# Substitutions in a minibinder against a Nocardioides NTF2 family protein

The site on this target, a nuclear transport factor 2 family protein from Nocardioides, posed a problem of mixed chemistry. Its strands, loops and helical residues set nonpolar side chains among polar and charged ones, and a binder that covers a polar group generally has to replace the hydrogen bonds it made with water. All structures and binding effects described here were computed, not measured.

Target sequence: MEDHRSDIAALESLRWGALLDGDTAALEQLMHDDLAYTHSNGLVDTRTEFLTRLTSGQLRYADIETSDQSIRIHADTTVVTGHAVLTTGSTESRLITPIRYTAVWARTSDGWRHVAWHSSPATV

Starting binder, 66 residues: SIREEMEAIGPILQAAKDKVAAPRRKFMEEAKAKGLEGTPEYKRTIAEFDGKIDALQPLMRLYIPQ

Structure prediction before any mutation:
């Protein structure tokens, strides 16, 4: 049937944009309620814990530069890998973190949902 | 645990970075008001502030979620 790669690419773009905007309502709709979100320092958040960091201001994405995106569809699962440079924090207190990431999307009766995130610090 | 360490140490690291960032901001605002941005003296002083902030980045990456 149709290649869902473009659908996943659009969902990833919406997810990156929602992170930059701090749009937790959009993120909640994109995220599976069973999400495991592993930050590059190894901390694992649930969906609720991650979204709370955004609403409280503990986590704020000021810039996100992505590259090397690869989308691999395996039936009801899609694995996205890539590189990003995350700039977080306030104007006065930027933290810049290059990462490699894996994002997993699961097909549900209501569409594709982001079900896992895992990143590691990138050396370059 | 990482969560416990993050809650204890993260704010301390953030405060340390802010203690460098606040004087840097004040210097930039004063230099802008006097038309001194881009001078060699301005650039050297900014580089000194940035060096101090950059030294904190590796520790902040360990204790602050991204």
């Amino acid at each position: 049937m149709e290649d869902h790669r473009s659908d996943i690419a659009a969902l990833e773009s919406l997810r990156w944009g929602a992170l930059l905007d701090g749009d937790t309502a959009a993120l909640e709709q994109l995220m599976h309620d069973d999400l495991a979100y592993t930050h590059s320092n190894g901390l694992v958040d649930t969906r609720t814990e991650f979204l709370t960091r955004l609403t409280s201001g503990q986590l704020r994405y000021a810039d996100i530069e992505t590259s090397d995106q690869s989308i691999r569809i395996h039936a009801d699962t899609t694995v996205v890998t890539g590189h990003a440079v995350l700039t977080t924090g306030s104007t006065e207190s930027r933290l810049i973190t290059p990462i490699r990431y894996t994002a997993v999307w699961a097909r549900t009766s209501d569409g594709w949902r982001h079900v896992a995130w895992h990143s590691s610090p990138a050396t370059v | 645990s990482i969560r416990e360490e993050m809650e204890a140490i993260g704010p301390i690291l953030q405060a340390a970075k802010d203690k460098v960032a606040a004087p840097r901001r004040k210097f930039m605002e004063e230099a802008k008001a006097k038309g001194l941005e881009g001078t060699p003296e301005y650039k050297r002083t900014i580089a000194e502030f940035d060096g101090k902030i950059d030294a904190l980045q590796p520790l902040m990456r360990l204790y602050i979620p991204q």

Each candidate was made from the template, the best design up to that point, and compared with it.

## 1. Glutamine in place of Lys17

Glutamine in place of Lys17 gave stronger predicted binding than the starting design, which could not be placed reliably on the target. Gln17, in the binder's first helix, hydrogen-bonded to target Ser93 and the backbone of target Arg94. A neutral amide can both donate and accept hydrogen bonds, which probably suited this polar edge. The candidate became the template.

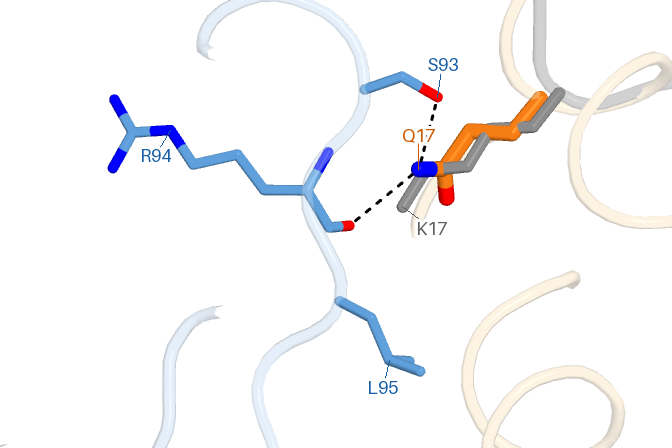
Glutamine in place of Lys17 near target Ser93, Arg94 and Leu95, with the old side chain gray, the new one orange and target residues blue. The close-ups each come from a single predicted structure, whose polar contacts are dashed; the description keeps to bonds found in a majority of the models.

## 2. Tryptophan in place of Gln57

Tryptophan in place of Gln57 rendered the binder far less potent in the prediction. Gln57, in the second helix, had hydrogen-bonded to the target backbone at Arg94 and Ile96 while resting against target Leu95. The variant had no dependable binding pose, perhaps because the bulky indole could not reproduce the amide's bonds. The template was kept.

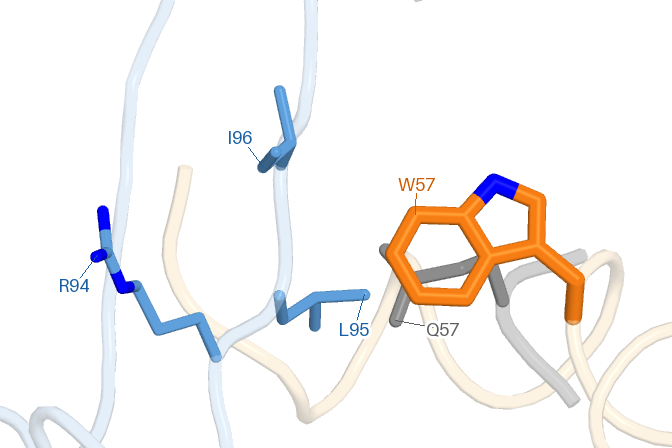
Tryptophan in place of Gln57, overlaid on the earlier pose beside target Arg94, Leu95 and Ile96.

## 3. Threonine in place of Met6, alanine in place of Leu62

Threonine in place of Met6 with alanine in place of Leu62 merited a look, because the pair improved predicted binding. In the first helix, Met6 had lain against target Asn41 and Leu43, whereas Thr6 hydrogen-bonded to Asn41. In the second, the Leu62 backbone had bonded to the same asparagine, which Ala62 only grazed. Binder Ile2 also gained contact with target Gly42 and Leu43, and binder Ala21 with target Ser93. Neither substitution could be credited alone, and both were carried forward.

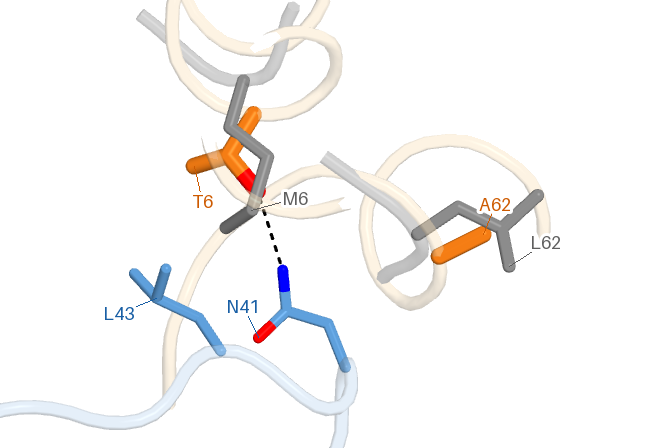
Threonine in place of Met6 and alanine in place of Leu62, near target Asn41 and Leu43.

## 4. Arginine in place of Pro11, glutamate in place of Lys19

The form with arginine in place of Pro11 and glutamate in place of Lys19 was predicted to grip the target more tightly. Neither first-helix position contacted the target consistently, before or after. Binder Glu7 gained a salt bridge to target Arg53, and the binder's Tyr63 backbone bonded to target Asn41. Binder Thr6 traded its Asn41 bond for contact with target Leu43, while binder Ile2 lost its contacts. Removing a proline may have steadied the helix, but the substitutions were not tested separately. Both entered the template.

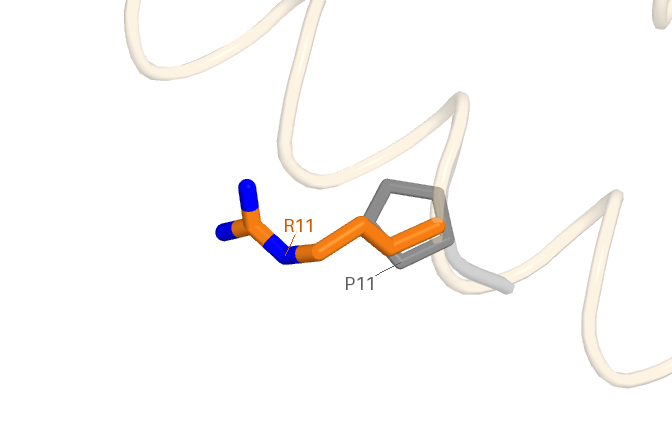
Arginine in place of Pro11, with no target residue close enough to draw.

## 5. Valine in place of Arg61

Relative to the template, valine in place of Arg61 made a poorer predicted binder. Arg61, in the second helix, had bonded to the backbone of target Ile96 and leaned on target Thr97. Valine touched target Thr97 and Pro121 but had no side-chain donor. Binder Gln57 also lost its Ile96 bond, and binder Gln66 exchanged target Ser40 and Leu95 for Thr88. Nonpolar contact apparently could not replace the backbone bonds, and Arg61 stayed.

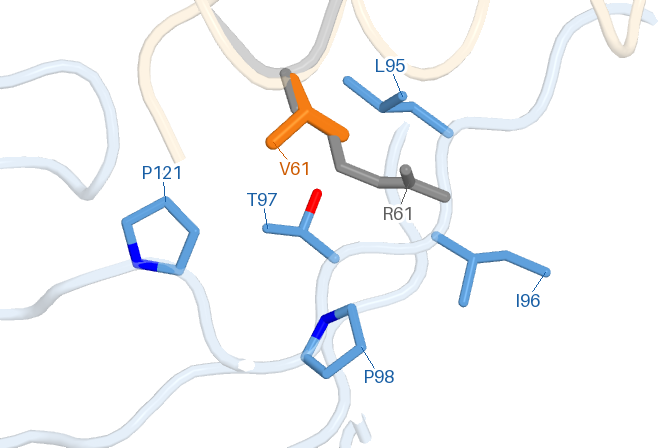
Valine in place of Arg61, beside target Leu95, Ile96, Thr97, Pro98 and Pro121.

## 6. Isoleucine in place of Pro65

Isoleucine in place of Pro65 gave far weaker predicted binding than the template. Pro65, in the binder's terminal loop, had nestled against target His39 and Arg53, whereas the variant's placement was uncertain. Because isoleucine is also nonpolar, proline's compact ring or backbone restraint may have been what mattered. The substitution was dropped.

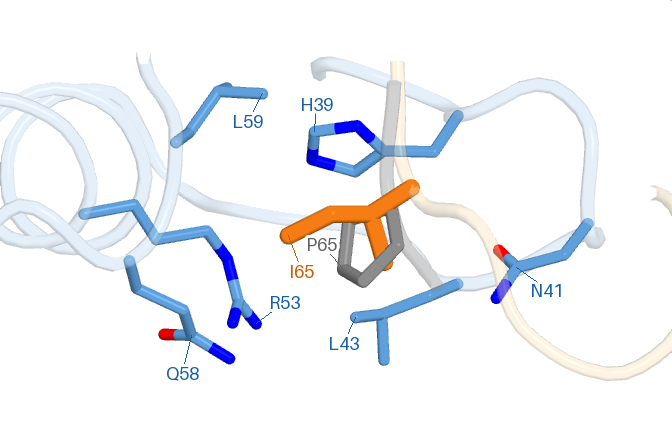
Isoleucine in place of Pro65, near target His39, Asn41, Leu43 and Arg53.

## 7. Serine in place of Ala62, glutamate in place of Pro65

Serine in place of Ala62 with glutamate in place of Pro65 left the binder far less potent in the model. Ala62 had only brushed target Asn41, while Pro65 had rested on target His39 and Arg53; no reliable pose remained. Given the isoleucine result, losing the proline was a plausible cause, though serine could have contributed. Neither was kept.

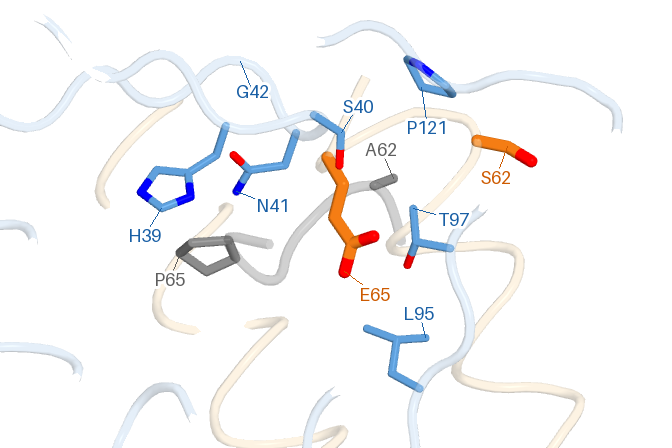
Glutamate in place of Pro65 and serine in place of Ala62, overlaid on the earlier pose near target His39, Ser40 and Asn41.

## 8. Arginine in place of Gln66

Arginine in place of Gln66 was of interest because it impaired predicted binding. Like glutamine, this terminal arginine bonded through its backbone to target His39, hydrogen-bonded to target Ser40 and Thr97, and lay against Leu95 and Thr97. It even added a bond between its backbone and that of Ser40, and binder Pro65 reached target Leu43. The contacts did not explain the decline. Gln66 was retained.

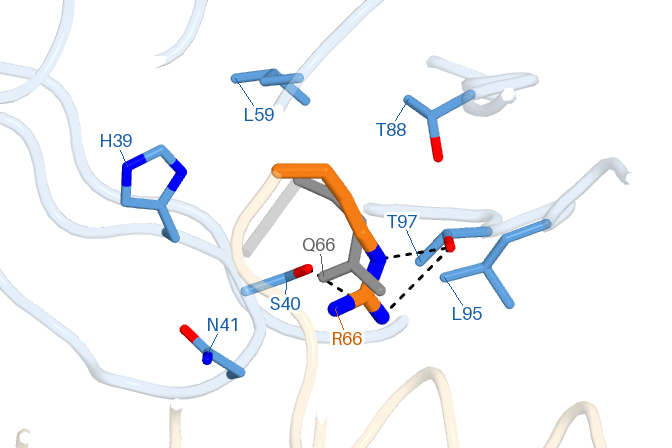
Arginine in place of Gln66, among target His39, Ser40, Leu95 and Thr97.

## 9. Glutamate in place of Asp50

The form with glutamate in place of Asp50 held the target more tightly in the prediction. Neither residue made lasting target contact from this second-helix position, and the only interface change was binder Gln66 parting from target Leu95. The contacts offered no explanation, although glutamate's greater helix propensity may have helped. This candidate became the template.

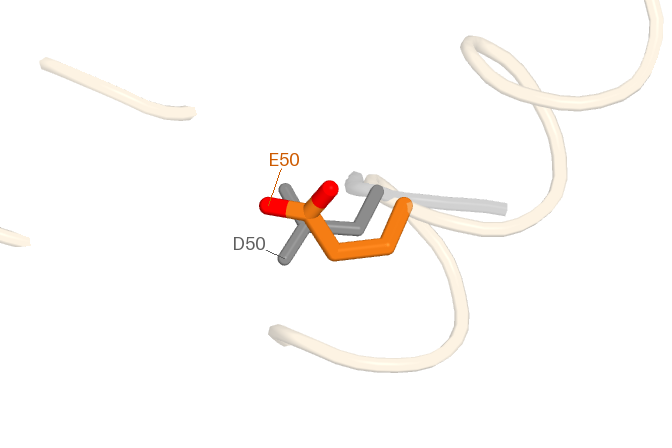
Glutamate in place of Asp50, with no target residue within drawing range.

## 10. Valine in place of Ile46

Relative to the template, valine in place of Ile46 made a roughly equivalent predicted binder. Neither side chain engaged the target from the second helix, and both are nonpolar and β-branched, so the lost carbon presumably mattered little. Ile46 stayed.

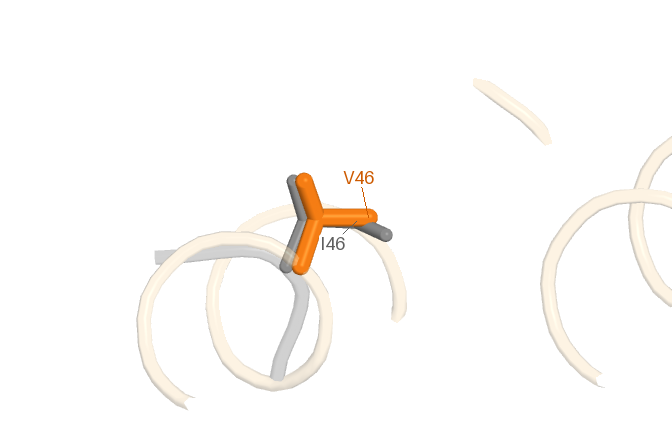
Valine in place of Ile46, with no target residue near enough to show.

## 11. Glutamate in place of Thr6

Glutamate in place of Thr6 gave weaker computed binding than the template. Threonine had rested against target Leu43, while glutamate held no persistent contact. Methionine had also reached that leucine, suggesting that it suited an uncharged neighbor better than a carboxylate. The template was unchanged.

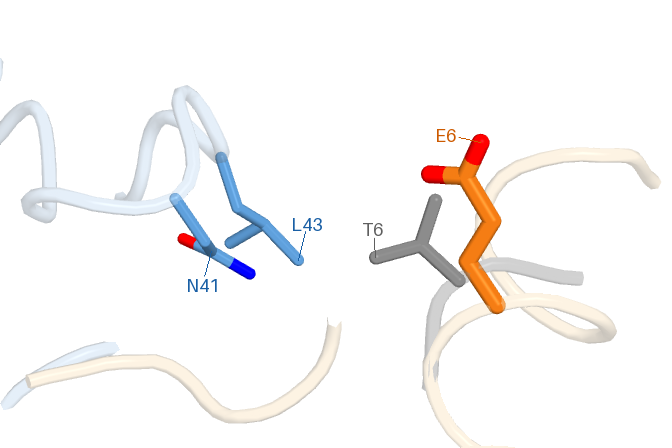
Glutamate in place of Thr6, near target Asn41 and Leu43.

## 12. Isoleucine in place of Gln17, lysine in place of Arg61

Isoleucine in place of Gln17 with lysine in place of Arg61 rendered the binder far less potent by prediction. Ile17 lost glutamine's bonds to target Ser93 and Arg94 and merely skimmed the serine, from which binder Gln14, Asp18 and Ala21 also disengaged. Lys61 kept the bond to the target's Ile96 backbone but leaned on target Leu95 instead of Thr97, and binder Gln66 regained Leu95. The losses around Ser93 pointed toward isoleucine without isolating it. Both substitutions were discarded.

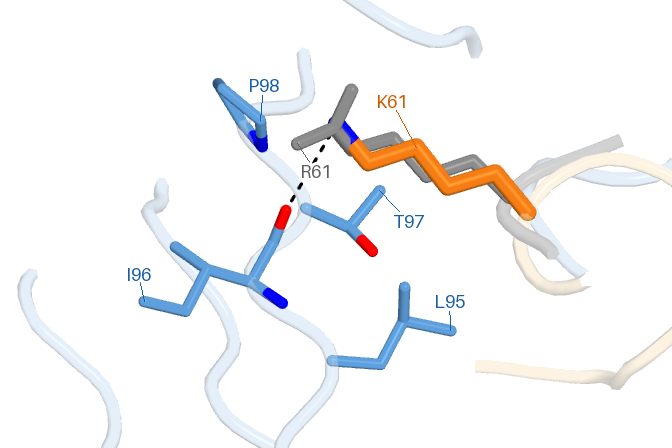
Lysine in place of Arg61, beside target Leu95, Ile96, Thr97 and Pro98.

## 13. Tyrosine in place of Arg3, histidine in place of Gln14

Tyrosine in place of Arg3 with histidine in place of Gln14 merited a look, because the pair greatly impaired predicted binding. Arg3, early in the first helix, had formed salt bridges with target Asp45 and Glu49, bonded to the Val44 backbone and touched Leu43, despite the like charge of target Arg53 nearby. Tyrosine kept only the Leu43 contact. His14 lost glutamine's bond to target Ser93, and binder Gln17 and Ala21 also loosened their hold on it.

Gains elsewhere, including a bond from binder Glu7 to target Gln58, did not compensate. Lost charge pairing was a likely contributor, but the effects could not be separated. The template stood.

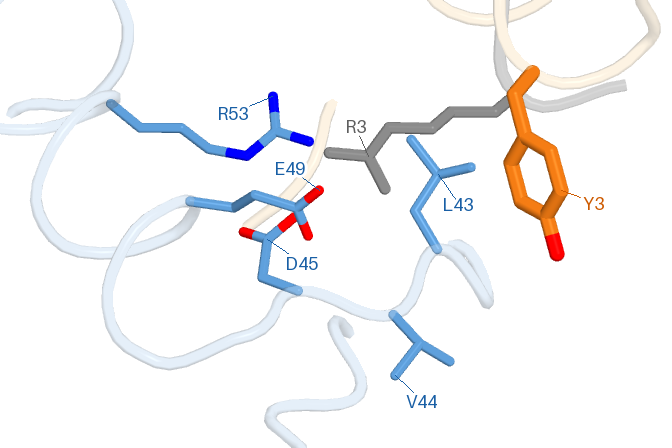
Tyrosine in place of Arg3, near target Leu43, Val44, Asp45, Glu49 and Arg53.

## 14. Aspartate in place of Gln57

The form with aspartate in place of Gln57 was modelled as gripping the target far less tightly. Aspartate still touched target Leu95 but lost the bonds to the target's Arg94 and Ile96 backbone. Other binder contacts with target Ser93 and Leu95 were reshuffled. Together with the tryptophan result, this suggested a need for glutamine's reach and its donor-and-acceptor amide. Gln57 remained.

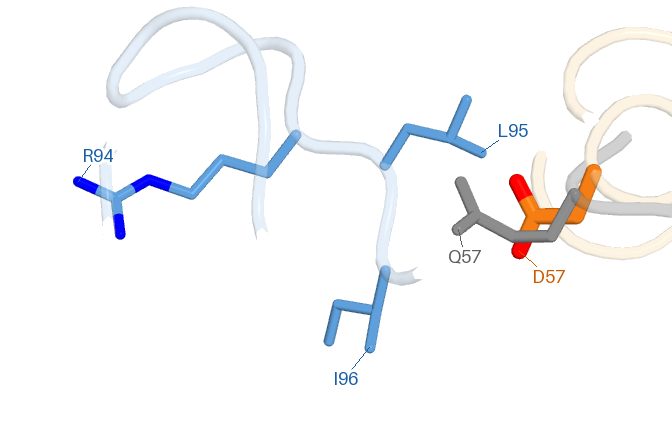
Aspartate in place of Gln57, beside target Arg94, Leu95 and Ile96.

## 15. Asparagine in place of Gln17

Relative to the template, asparagine in place of Gln17 made a poorer predicted binder. The shorter amide kept the bond to target Ser93 but missed the target's Arg94 backbone. Binder Ala21 left Ser93, while binder Gln66 regained target Leu95. Alongside the lysine and isoleucine results, this implied that both length and amide chemistry counted. Gln17 was kept.

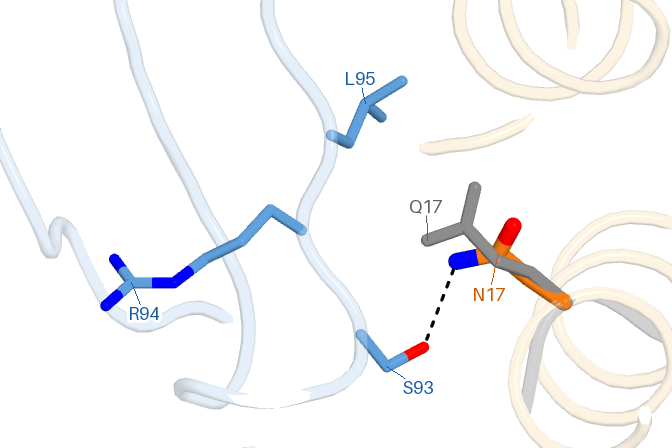
Asparagine in place of Gln17, near target Ser93, Arg94 and Leu95.

## 16. Alanine in place of Pro23

Alanine in place of Pro23 gave stronger predicted binding than the template. Neither residue engaged the target, and binder Gln14 lost its bond to target Ser93, so the contacts did not account for the gain. Restoring a backbone hydrogen-bond donor may have stabilized the first helix. The substitution was carried forward.

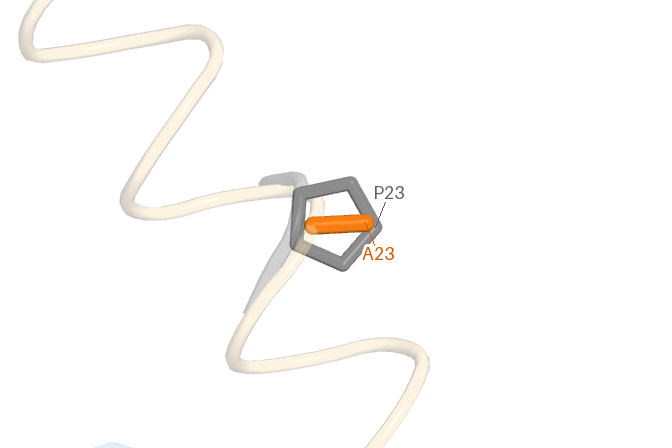
Alanine in place of Pro23, with no target residue close enough to appear.

## The best design and what the target favored

Candidate 16 was the best overall, with a confidently modelled interface and far stronger predicted binding than the start. It carried the substituted residues Thr6, Arg11, Gln17, Glu19, Ala23, Glu50 and Ala62.

Final binder: SIREETEAIGRILQAAQDEVAAARRKFMEEAKAKGLEGTPEYKRTIAEFEGKIDALQPLMRAYIPQ

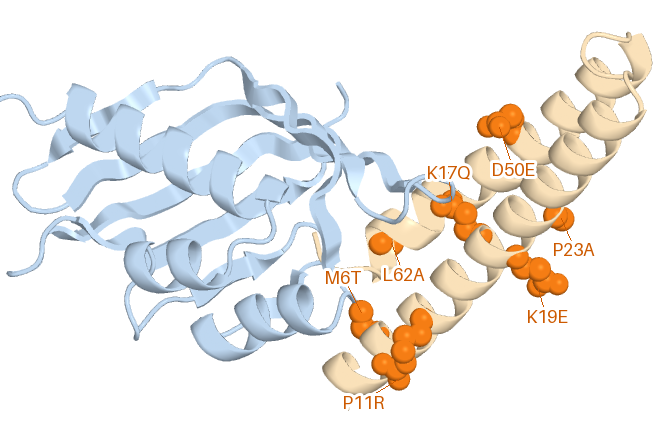
The final complex, with the target pale blue, the binder pale orange and side chains that differ from the start as orange spheres.

The predictions favored polar side chains able to reach the target's Ser93 and its backbone at Arg94 and Ile96: glutamine at binder positions 17 and 57, and arginine at 61. Binder Met60 and Ile64 covered target Leu95, while binder Asp18, Ala21, Arg24 and Arg25 met the target's Glu92–Ser93 loop, although none of these was varied.

Elsewhere, the models favored a positive charge at binder position 3 facing target Asp45 and Glu49, an uncharged residue at 6 against target Leu43, and an acid at 7 paired with target Arg53. At the binder's tail they favored proline at 65 against target His39 and Arg53, followed by glutamine at 66. Away from the interface, helix-friendly replacements accompanied predicted gains. The changes to avoid were shortening or replacing the amides at 17 and 57, putting valine at 61, an acid at 6 or arginine at 66, and giving up Pro65.